Side-chain replacements in a nanobody against bacterial arylamine N-acetyltransferase

The target was a bacterial arylamine N-acetyltransferase: MNNIQRQQYFKRLELSEVDKTYAGLKALQEQHMKKIPFENLDVVVGRDILLSPEYLFNKIVERKRGGYCFELNLLYASLLSSLGFKPKPVMGRVWLRNPKQMPPRNHLAHLLTLEEKTYLTDVGFGALAPRVPLDINSSQEIEDGDGIVRIINTAPNQYMVQRKVASQWENQYSFEDIEISHDDIQIANFFMSKSESSHFYQHRFIGIFTEDGRMGLFDNKLTKRIGINTVESSDVSTPEKWLSTLKNTFNMELDFSDNELSILFSINRG

The starting nanobody, numbered sequentially rather than by an antibody scheme, was: QVQLQESGGGLVQPGGSLRLSCAASGTDDLSYNIGWYRQAPGKERELVASIDILFGTLYAESVEGRFTISRDNVKNTLYLQMNSLKPEDTAMYYCRDESTKSWGQGTQVTVSS

In silico complex, binder last:
């Protein structure tokens, strides 16, 4: 990522360039989550999900789209590297729905070492991702603005991200601090975007963090949440209202053809 | 086709507790997005609590701290634990699978002295 691209990225984030510190990392992570949405719309319309740095920069920064975990976290790692951070990729397993069997490695995040502490940094979970980088070697309870989160060590090099909900710890995702390859990421990306068993293409998902909570759009249902509370819920059922919601609420521009728009609004005709 | 059957409703005094169940059939797993809604007489259906791919567990402000949603993936069952019940909680309670847009038949909760 060159200096011009980095300046464009910080403009997309509405953030001044940061120092290579924990405070700088925290500002990057939080602002990234507030300005760039999680969304699956390219999967829904049948586009291939390409993970090259050039494509991701064009999609997310220049065309002002969002993406899902692989897209968001790979582009974020490219920004981190250009700032002199040393991100190490880790793959995770999503536990949010208490799966009956061990879920696949279908999430991507990064570890960073700053001042001899190793932090988990993640801008692409698409759910209750921690809003701040978390020290993987501390089980301290952290208030992150959305509630209380922690990381626990479950076995050597194995970790679980947890969020406290109604006084109980809920598993978010696990990860392992092991070497992974780019091909491991590509295999997971193909599975999540193309496999029928992922169900990721069956519904429209758009999410963004706000100053005090989160906004989400699941198909036509718009929901605002602060902490564990739903504070607003409405139906945005016309295509025109749905499209304007992406621009006004989710900080997105659209780049779909008429055919792609037709696919987008024909899903779940049940 | 997913089928949802609610149970556990009934008459309870203010301050009491009830646990609602929603058994899902016609599927191997509960949906990504599944939750509880309620409808009081003369009012619109409103969200009470849900489990959601984007947000995890959600609660309406009016029930936060009193109600707990949970799921048992072995039994394909969604639960709503309702504590410190108030007369305002009187409603028909429905389970909804947001992926299939399926509703259950409902179970009545009445909070009355």
């Amino acid at each position: 990522m060159n200096n011009i691209q980095r300046q464009q990225y910080f403009k997309r984030l509405e953030l001044s360039e940061v120092d290579k510190t924990y405070a700088g990392l925290k500002a990057l992570q939080e602002q990234h989550m507030k300005k760039i949405p999680f969304e699956n719309l390219d999967v829904v319309v049948g586009r291939d999900i390409l993970l090259s740095p050039e494509y991701l920069f064009n999609k997310i920064v220049e065309r002002k789209r969002g993406g899902y975990c692989f897209e968001l976290n790979l582009l974020y790692a490219s920004l981190l590297s250009s700032l002199g951070f040393k991100p190490k990729p880790v793959m995770g397993r999503v536990w949010l729905r208490n799966p009956k069997q061990m879920p696949p490695r279908n999430h991507l995040a990064h570890l960073l070492t700053l001042e001899e502490k190793t932090y988990l940094t993640d801008v692409g979970f698409g759910a209750l991702a921690p809003r701040v980088p978390l020290d993987i070697n501390s089980s301290q309870e952290i208030e992150d603005g959305d509630g209380i989160v922690r990381i626990i060590n479950t076995a050597p090099n194995q970790y679980m991200v947890q969020r406290k909900v109604a006084s109980q710890w809920e598993n978010q995702y696990s990860f392992e601090d092991i070497e992974i390859s780019h091909d491991d990421i590509q295999i997971a990306n193909f599975f999540m975007s193309k496999s029928e068993s992922s169900h990721f293409y069956q519904h429209r998902f758009i999410g963004i963090f706000t100053e005090d909570g989160r906004m989400g759009l699941f198909d036509n249902k718009l929901t605002k949440r602060i902490g564990i509370n739903t504070v607003e819920s409405s139906d945005v059922s016309t295509p025109e209202k749905w499209l304007s919601t992406l621009k006004n609420t989710f900080n997105m521009e659209l780049d779909f053809s008429d055919n792609e728009l037709s696919i987008l609004f024909s899903i779940n005709r049940g | 086709q997913v089928q949802l059957q609610e149970s556990g409703g009934g008459l309870v005094q203010p301050g009491g507790s009830l646990r609602l169940s929603c058994a899902a059939s016609g599927t191997d797993d509960l949906s990504y997005n599944i939750g509880w809604y309620r409808q009081a007489p003369g009012k619109e259906r409103e969200l009470v609590a849900s489990i959601d791919i984007l947000f995890g567990t959600l609660y309406a402000e009016s029930v936060e701290g009193r109600f707990t949603i949970s799921r048992d993936n072995v039994k394909n069952t969604l639960y709503l634990q309702m504590n410190s019940l108030k007369p305002e909680d009187t409603a028909m309670y429905y389970c909804r699978d947001e992926s299939t847009k399926s509703w259950g038949q409902g179970t009545q909760v009445t909070v009355s002295s």

All structures and binding effects here, however plausible, were computed rather than measured.

The first variant carried F55M in the binder's CDR2, where Phe55 lay against the target's Arg214, Met215, Gly216, Thr223 and Arg225. The replacement was predicted to be highly favorable for binding. Met55 kept those neighbors and added a backbone hydrogen bond to Arg225. Elsewhere, binder Glu64 gained a hydrogen bond to target Asn229, while binder Thr57 lost one to target Glu170. A flexible, nonpolar chain probably fitted these strands better than a rigid ring. This variant became the template, the design on which further replacements were made.

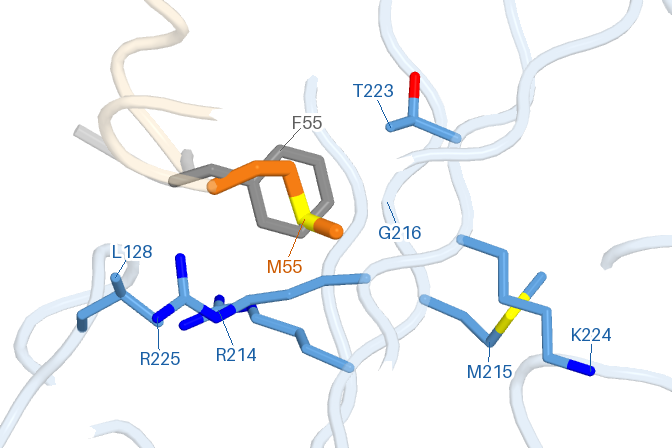
F55M beside target Arg214, Met215, Gly216, Thr223 and Arg225, with the old side chain gray, the new one orange and target residues blue. The close-ups each come from a single predicted structure, whose polar contacts are dashed; a bond that most other predictions lack is treated as absent in the text.

Next came L54R, at a CDR2 leucine that touched the target's Phe38, Gly126 and Phe205. Judged against the template, this variant's predicted hold on the target was far looser. No reliable pose emerged, so there were no contacts to explain the loss. The template kept Leu54.

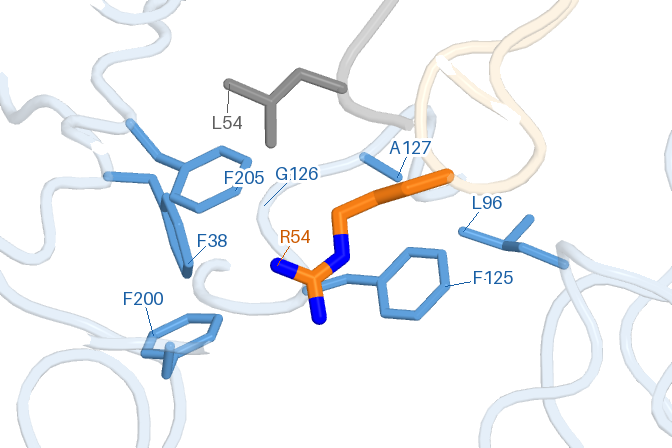
L54R laid onto the template's pose, near target Phe38, Gly126 and Phe205.

The following variant paired L54R with D52E, also in CDR2, where Asp52 had made no steady contact with the target. Carrying both, the binder was predicted to bind better than the template. Glu52 formed a salt bridge with target Lys221. Arg54 lay against the target's Phe38, Gly126, Ala127, Phe200 and Phe205 and hydrogen-bonded to the backbone of Phe125, while its own backbone bonded to Arg214.

Since L54R alone had fared badly, D52E made the difference when arginine was present. Glutamate is one methylene longer than aspartate, and that reach may have anchored the loop, although D52E was never tried by itself. Both replacements entered the template.

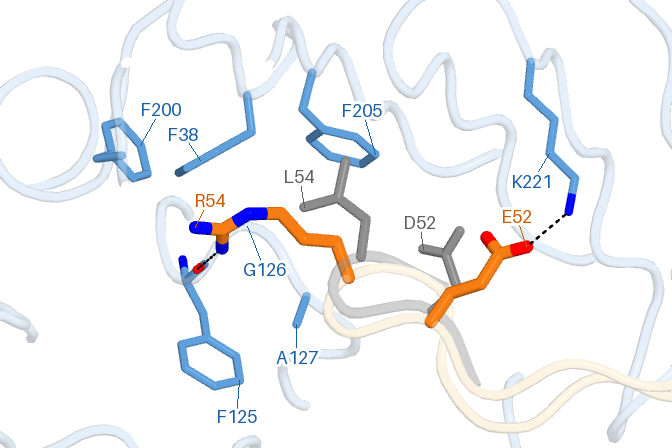
D52E and L54R with target Phe38, Phe125, Phe200, Phe205 and Lys221.

The binder was then changed by S50R in CDR2 and S99L in CDR3. Ser50 had only grazed target Lys221, and Ser99 had lightly brushed target His203 and Phe218. What followed for predicted binding was severe impairment, and the binder could not be placed with confidence. Either larger side chain might have crowded the interface, but their effects could not be separated. Both serines stayed.

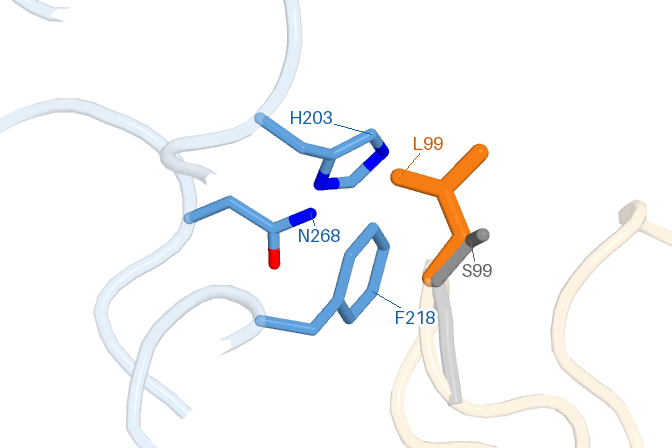
S99L laid onto the template's pose, near target His203, Phe218 and Asn268.

N33P replaced a CDR1 asparagine that rested on target Phe218. In this variant, the modelled bond with the target was much weaker than in the template. No dependable pose was available to show why. Proline restricts the backbone and lacks an amide hydrogen, so it may have distorted the loop. The replacement was dropped.

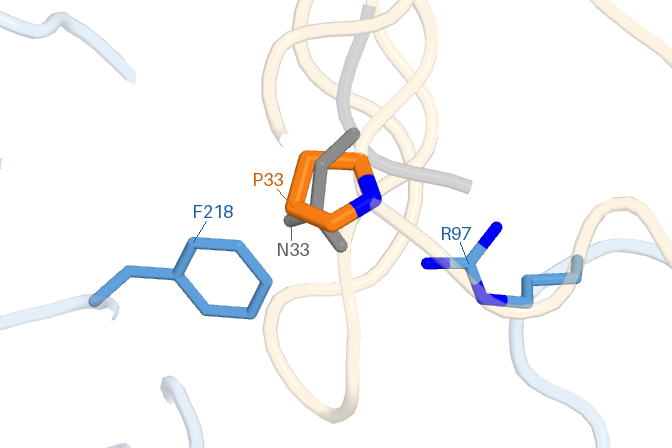
N33P with target Arg97 and Phe218.

M55Q altered the binder's methionine lying across target Arg214, Met215, Gly216 and Thr223. It was computed to be strongly unfavorable for binding. In a shifted pose, Gln55 touched the target's Ala127 and Arg225 and hydrogen-bonded to Arg214 and the backbone of Leu128. Binder Glu52 switched its salt bridge from target Lys221 to Arg225. Glutamine resembles methionine in size, so the site seemed to prefer a nonpolar chain even when a polar one found partners. Met55 was retained.

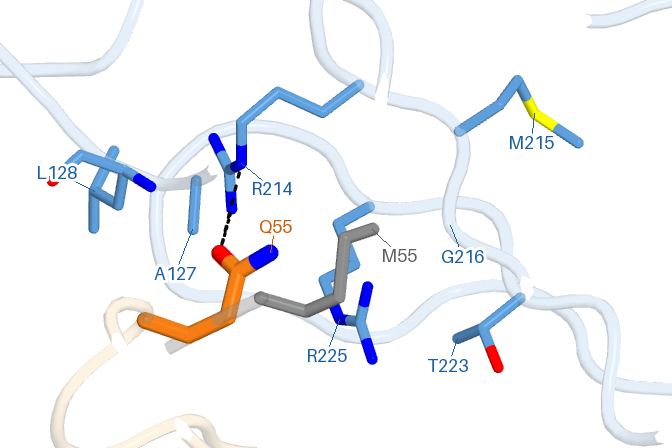
M55Q among target Ala127, Leu128, Arg214 and Arg225.

R54Q replaced the binder's arginine in the pocket formed by target Phe38, Gly126, Ala127, Phe200 and Phe205. This variant's predicted hold was neither appreciably firmer nor looser than the template's. Gln54 kept only the contact with Phe205 and the backbone hydrogen bond to target Arg214, while binder Met55 regained contact with target Arg225. Arginine's charge and wider contacts apparently added little net benefit, perhaps because burying a charge is costly. The template kept Arg54.

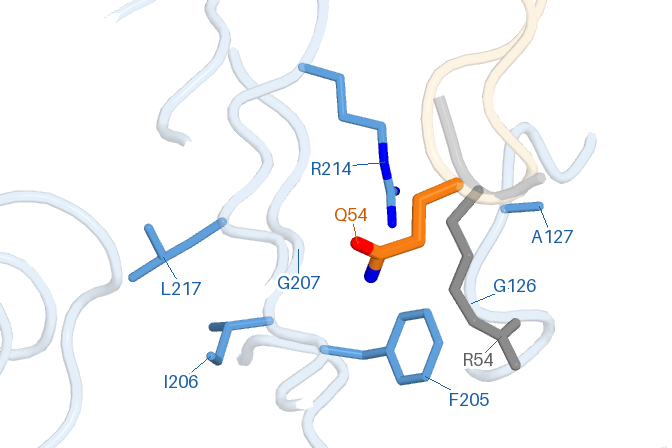
R54Q with target Gly126, Ala127, Phe205 and Arg214.

Another variant combined Y32R in CDR1 with S50I in CDR2. Tyr32 had leaned on target Arg97, and Ser50 had scarcely reached target Lys221. With this pair, the binder was expected to bind worse than the template. It adopted a different pose, in which Arg32 hydrogen-bonded to the backbone of target Val94 and Leu96 and touched Arg97 and Pro99, while Ile50 met target Phe218. These contacts apparently did not make up for leaving the earlier arrangement. Neither replacement could be blamed alone, and neither was kept.

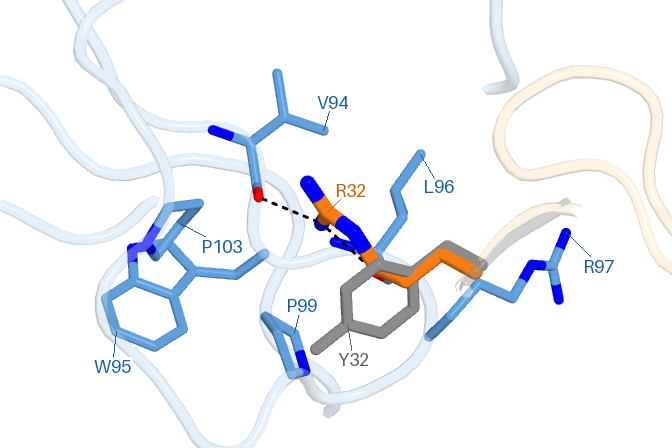
Y32R near target Val94, Leu96, Arg97 and Pro99, with the old binder laid onto the new pose.

The binder was next changed by S99R, at the CDR3 serine on the fringe of target His203 and Phe218. The predicted consequence was a large impairment of binding, with no trustworthy pose. Together with the variant containing S99L, this suggested little room for a large side chain there, though no contacts could confirm it. Ser99 remained.

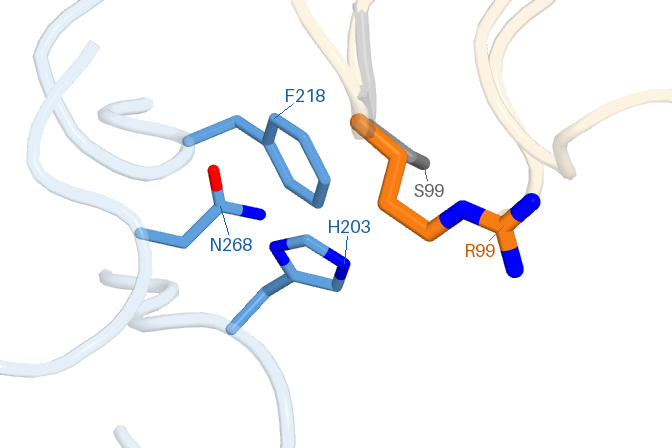
S99R laid onto the template's pose, beside target His203, Phe218 and Asn268.

R54F put a ring in place of the binder's arginine, which sat among target phenylalanines and bonded to the backbone of Phe125. In this variant, the computed association was weaker than in the template. Phe54 still touched target Phe38, Gly126, Ala127 and Phe205, but lost Phe200 and the bond to Phe125, and binder Ile53 parted from target Arg97. Glutamine had also done without Phe200 and Phe125 at no evident cost, so the ring's rigid bulk was the likelier problem. The template was unchanged.

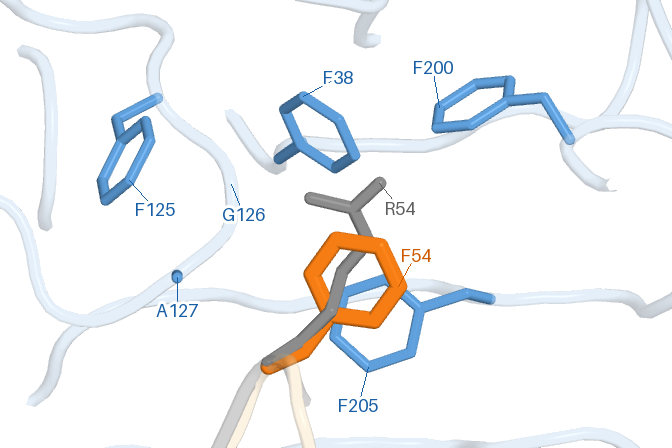
R54F among target Phe38, Phe125, Gly126, Ala127, Phe200 and Phe205.

N33E introduced a negative charge where the binder's asparagine met target Phe218. It was predicted to be very unfavorable for binding. Glu33 kept that contact and formed a salt bridge with target Lys221, but the pose shifted. The binder's Leu47, Ile53 and Arg54 lost contact with the target's Val231, Leu96 and Gly126, respectively. The new salt bridge may have come at the expense of the overall fit, and Asn33 stayed.

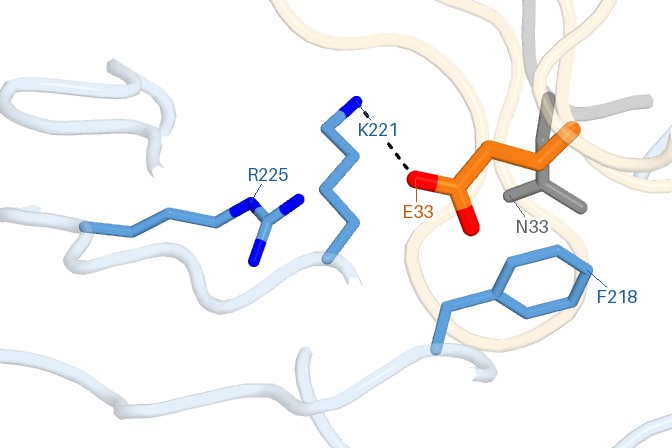
N33E with target Phe218, Lys221 and Arg225.

T57Y enlarged a CDR2 threonine that made only glancing contact with target Val165 and Asn229. Judged against the template, this variant's modelled hold was firmer. Tyr57 lay against target Val165 and Glu170 and hydrogen-bonded to the latter, although binder Glu64 lost contact with target Asn229. Tyrosine probably spanned a gap, offering a ring to the valine and a hydroxyl to the carboxylate. T57Y joined the template.

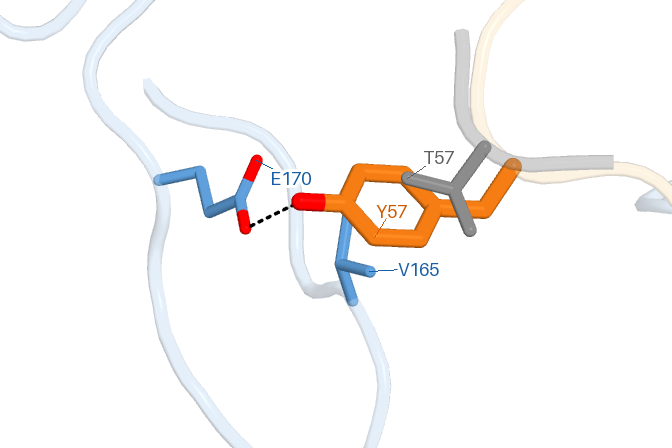
T57Y beside target Val165 and Glu170.

N33F was made on this template, in which binder Asn33 only skimmed target Phe218. Carrying it, the binder was predicted to bind far worse. Phe33 settled against Phe218, and binder Asn73 gained hydrogen bonds to target Arg97, Asn98 and Lys100. However, the pose shifted, breaking the salt bridge from binder Glu52 to target Lys221 and the hydrogen bond from binder Tyr32 to the backbone of target Arg97. As with glutamate, a larger residue seemed to displace the binder. It was not carried forward.

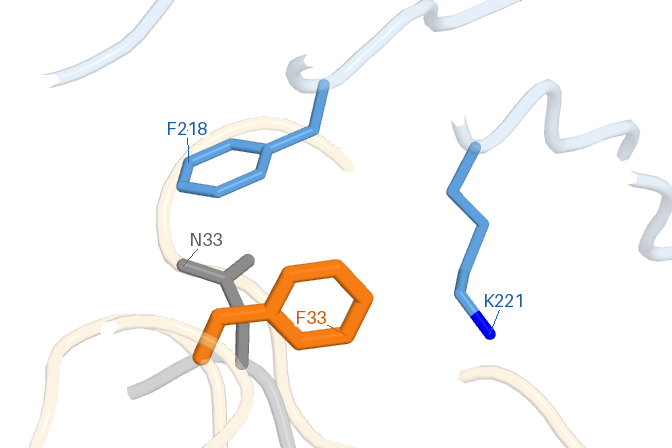
N33F with target Phe218 and Lys221.

The binder was also changed by Y32E together with L58F. Tyr32 had rested on target Arg97 and bonded to its backbone, while Leu58 in CDR2 had touched target Arg225, Asn229 and Val231. What followed was a steep fall in predicted binding, without a credible pose. Losing the tyrosine ring or crowding the leucine's site could each have contributed, but the cause remained unresolved. Neither replacement was adopted.

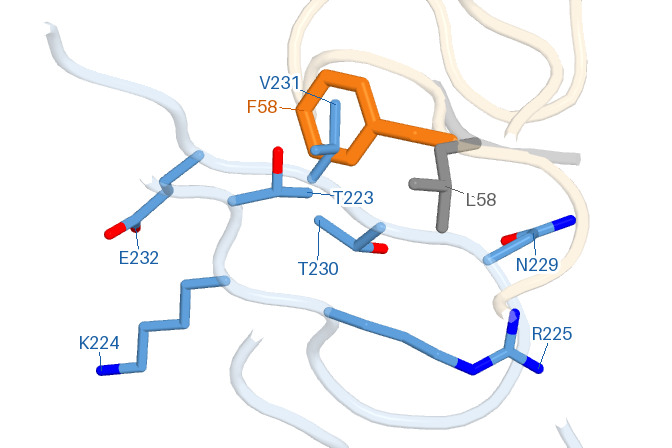
L58F laid onto the template's pose, near target Arg225, Asn229 and Val231.

The best design overall carried D52E, L54R, F55M and T57Y. It had a confidently modelled interface and was predicted to bind far better than the starting nanobody.

Its sequence was: QVQLQESGGGLVQPGGSLRLSCAASGTDDLSYNIGWYRQAPGKERELVASIEIRMGYLYAESVEGRFTISRDNVKNTLYLQMNSLKPEDTAMYYCRDESTKSWGQGTQVTVSS

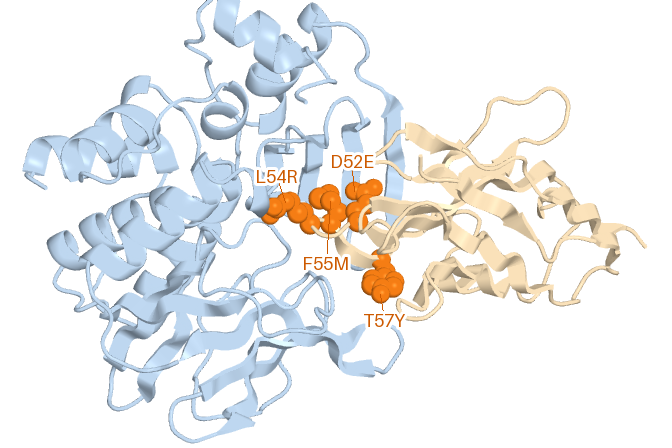
The whole final complex, with the target pale blue, the binder pale orange and the side chains from D52E, L54R, F55M and T57Y as orange spheres.

The predictions favored an interface carried mainly by the binder's CDR2. Position 52 suited an acid long enough to reach target Lys221, and position 55 a flexible, nonpolar chain across target Arg214 to Gly216 and Thr223. Position 57 suited a tyrosine reaching target Val165 and Glu170. With Glu52 present, position 54 did about equally well with arginine or glutamine, both flexible and polar. In support, binder Leu58 and Tyr59 lay along target Asn229 and Val231, and binder Tyr32 and Ile53 met target Arg97. The binder's Tyr37 and Glu98 also engaged target Lys221, and its Lys101 paired with target Asp219.

The predictions disfavored phenylalanine at binder positions 54 and 55, glutamine at 55, and Arg54 without Glu52. They favored leaving Asn33 alone and keeping Ser99 small. Less certainly, since these were changed only in pairs, they favored retaining Tyr32, Ser50 and Leu58. They also argued against gaining a local contact at the price of moving the whole binder, because every variant that settled into an altered pose was predicted to bind worse.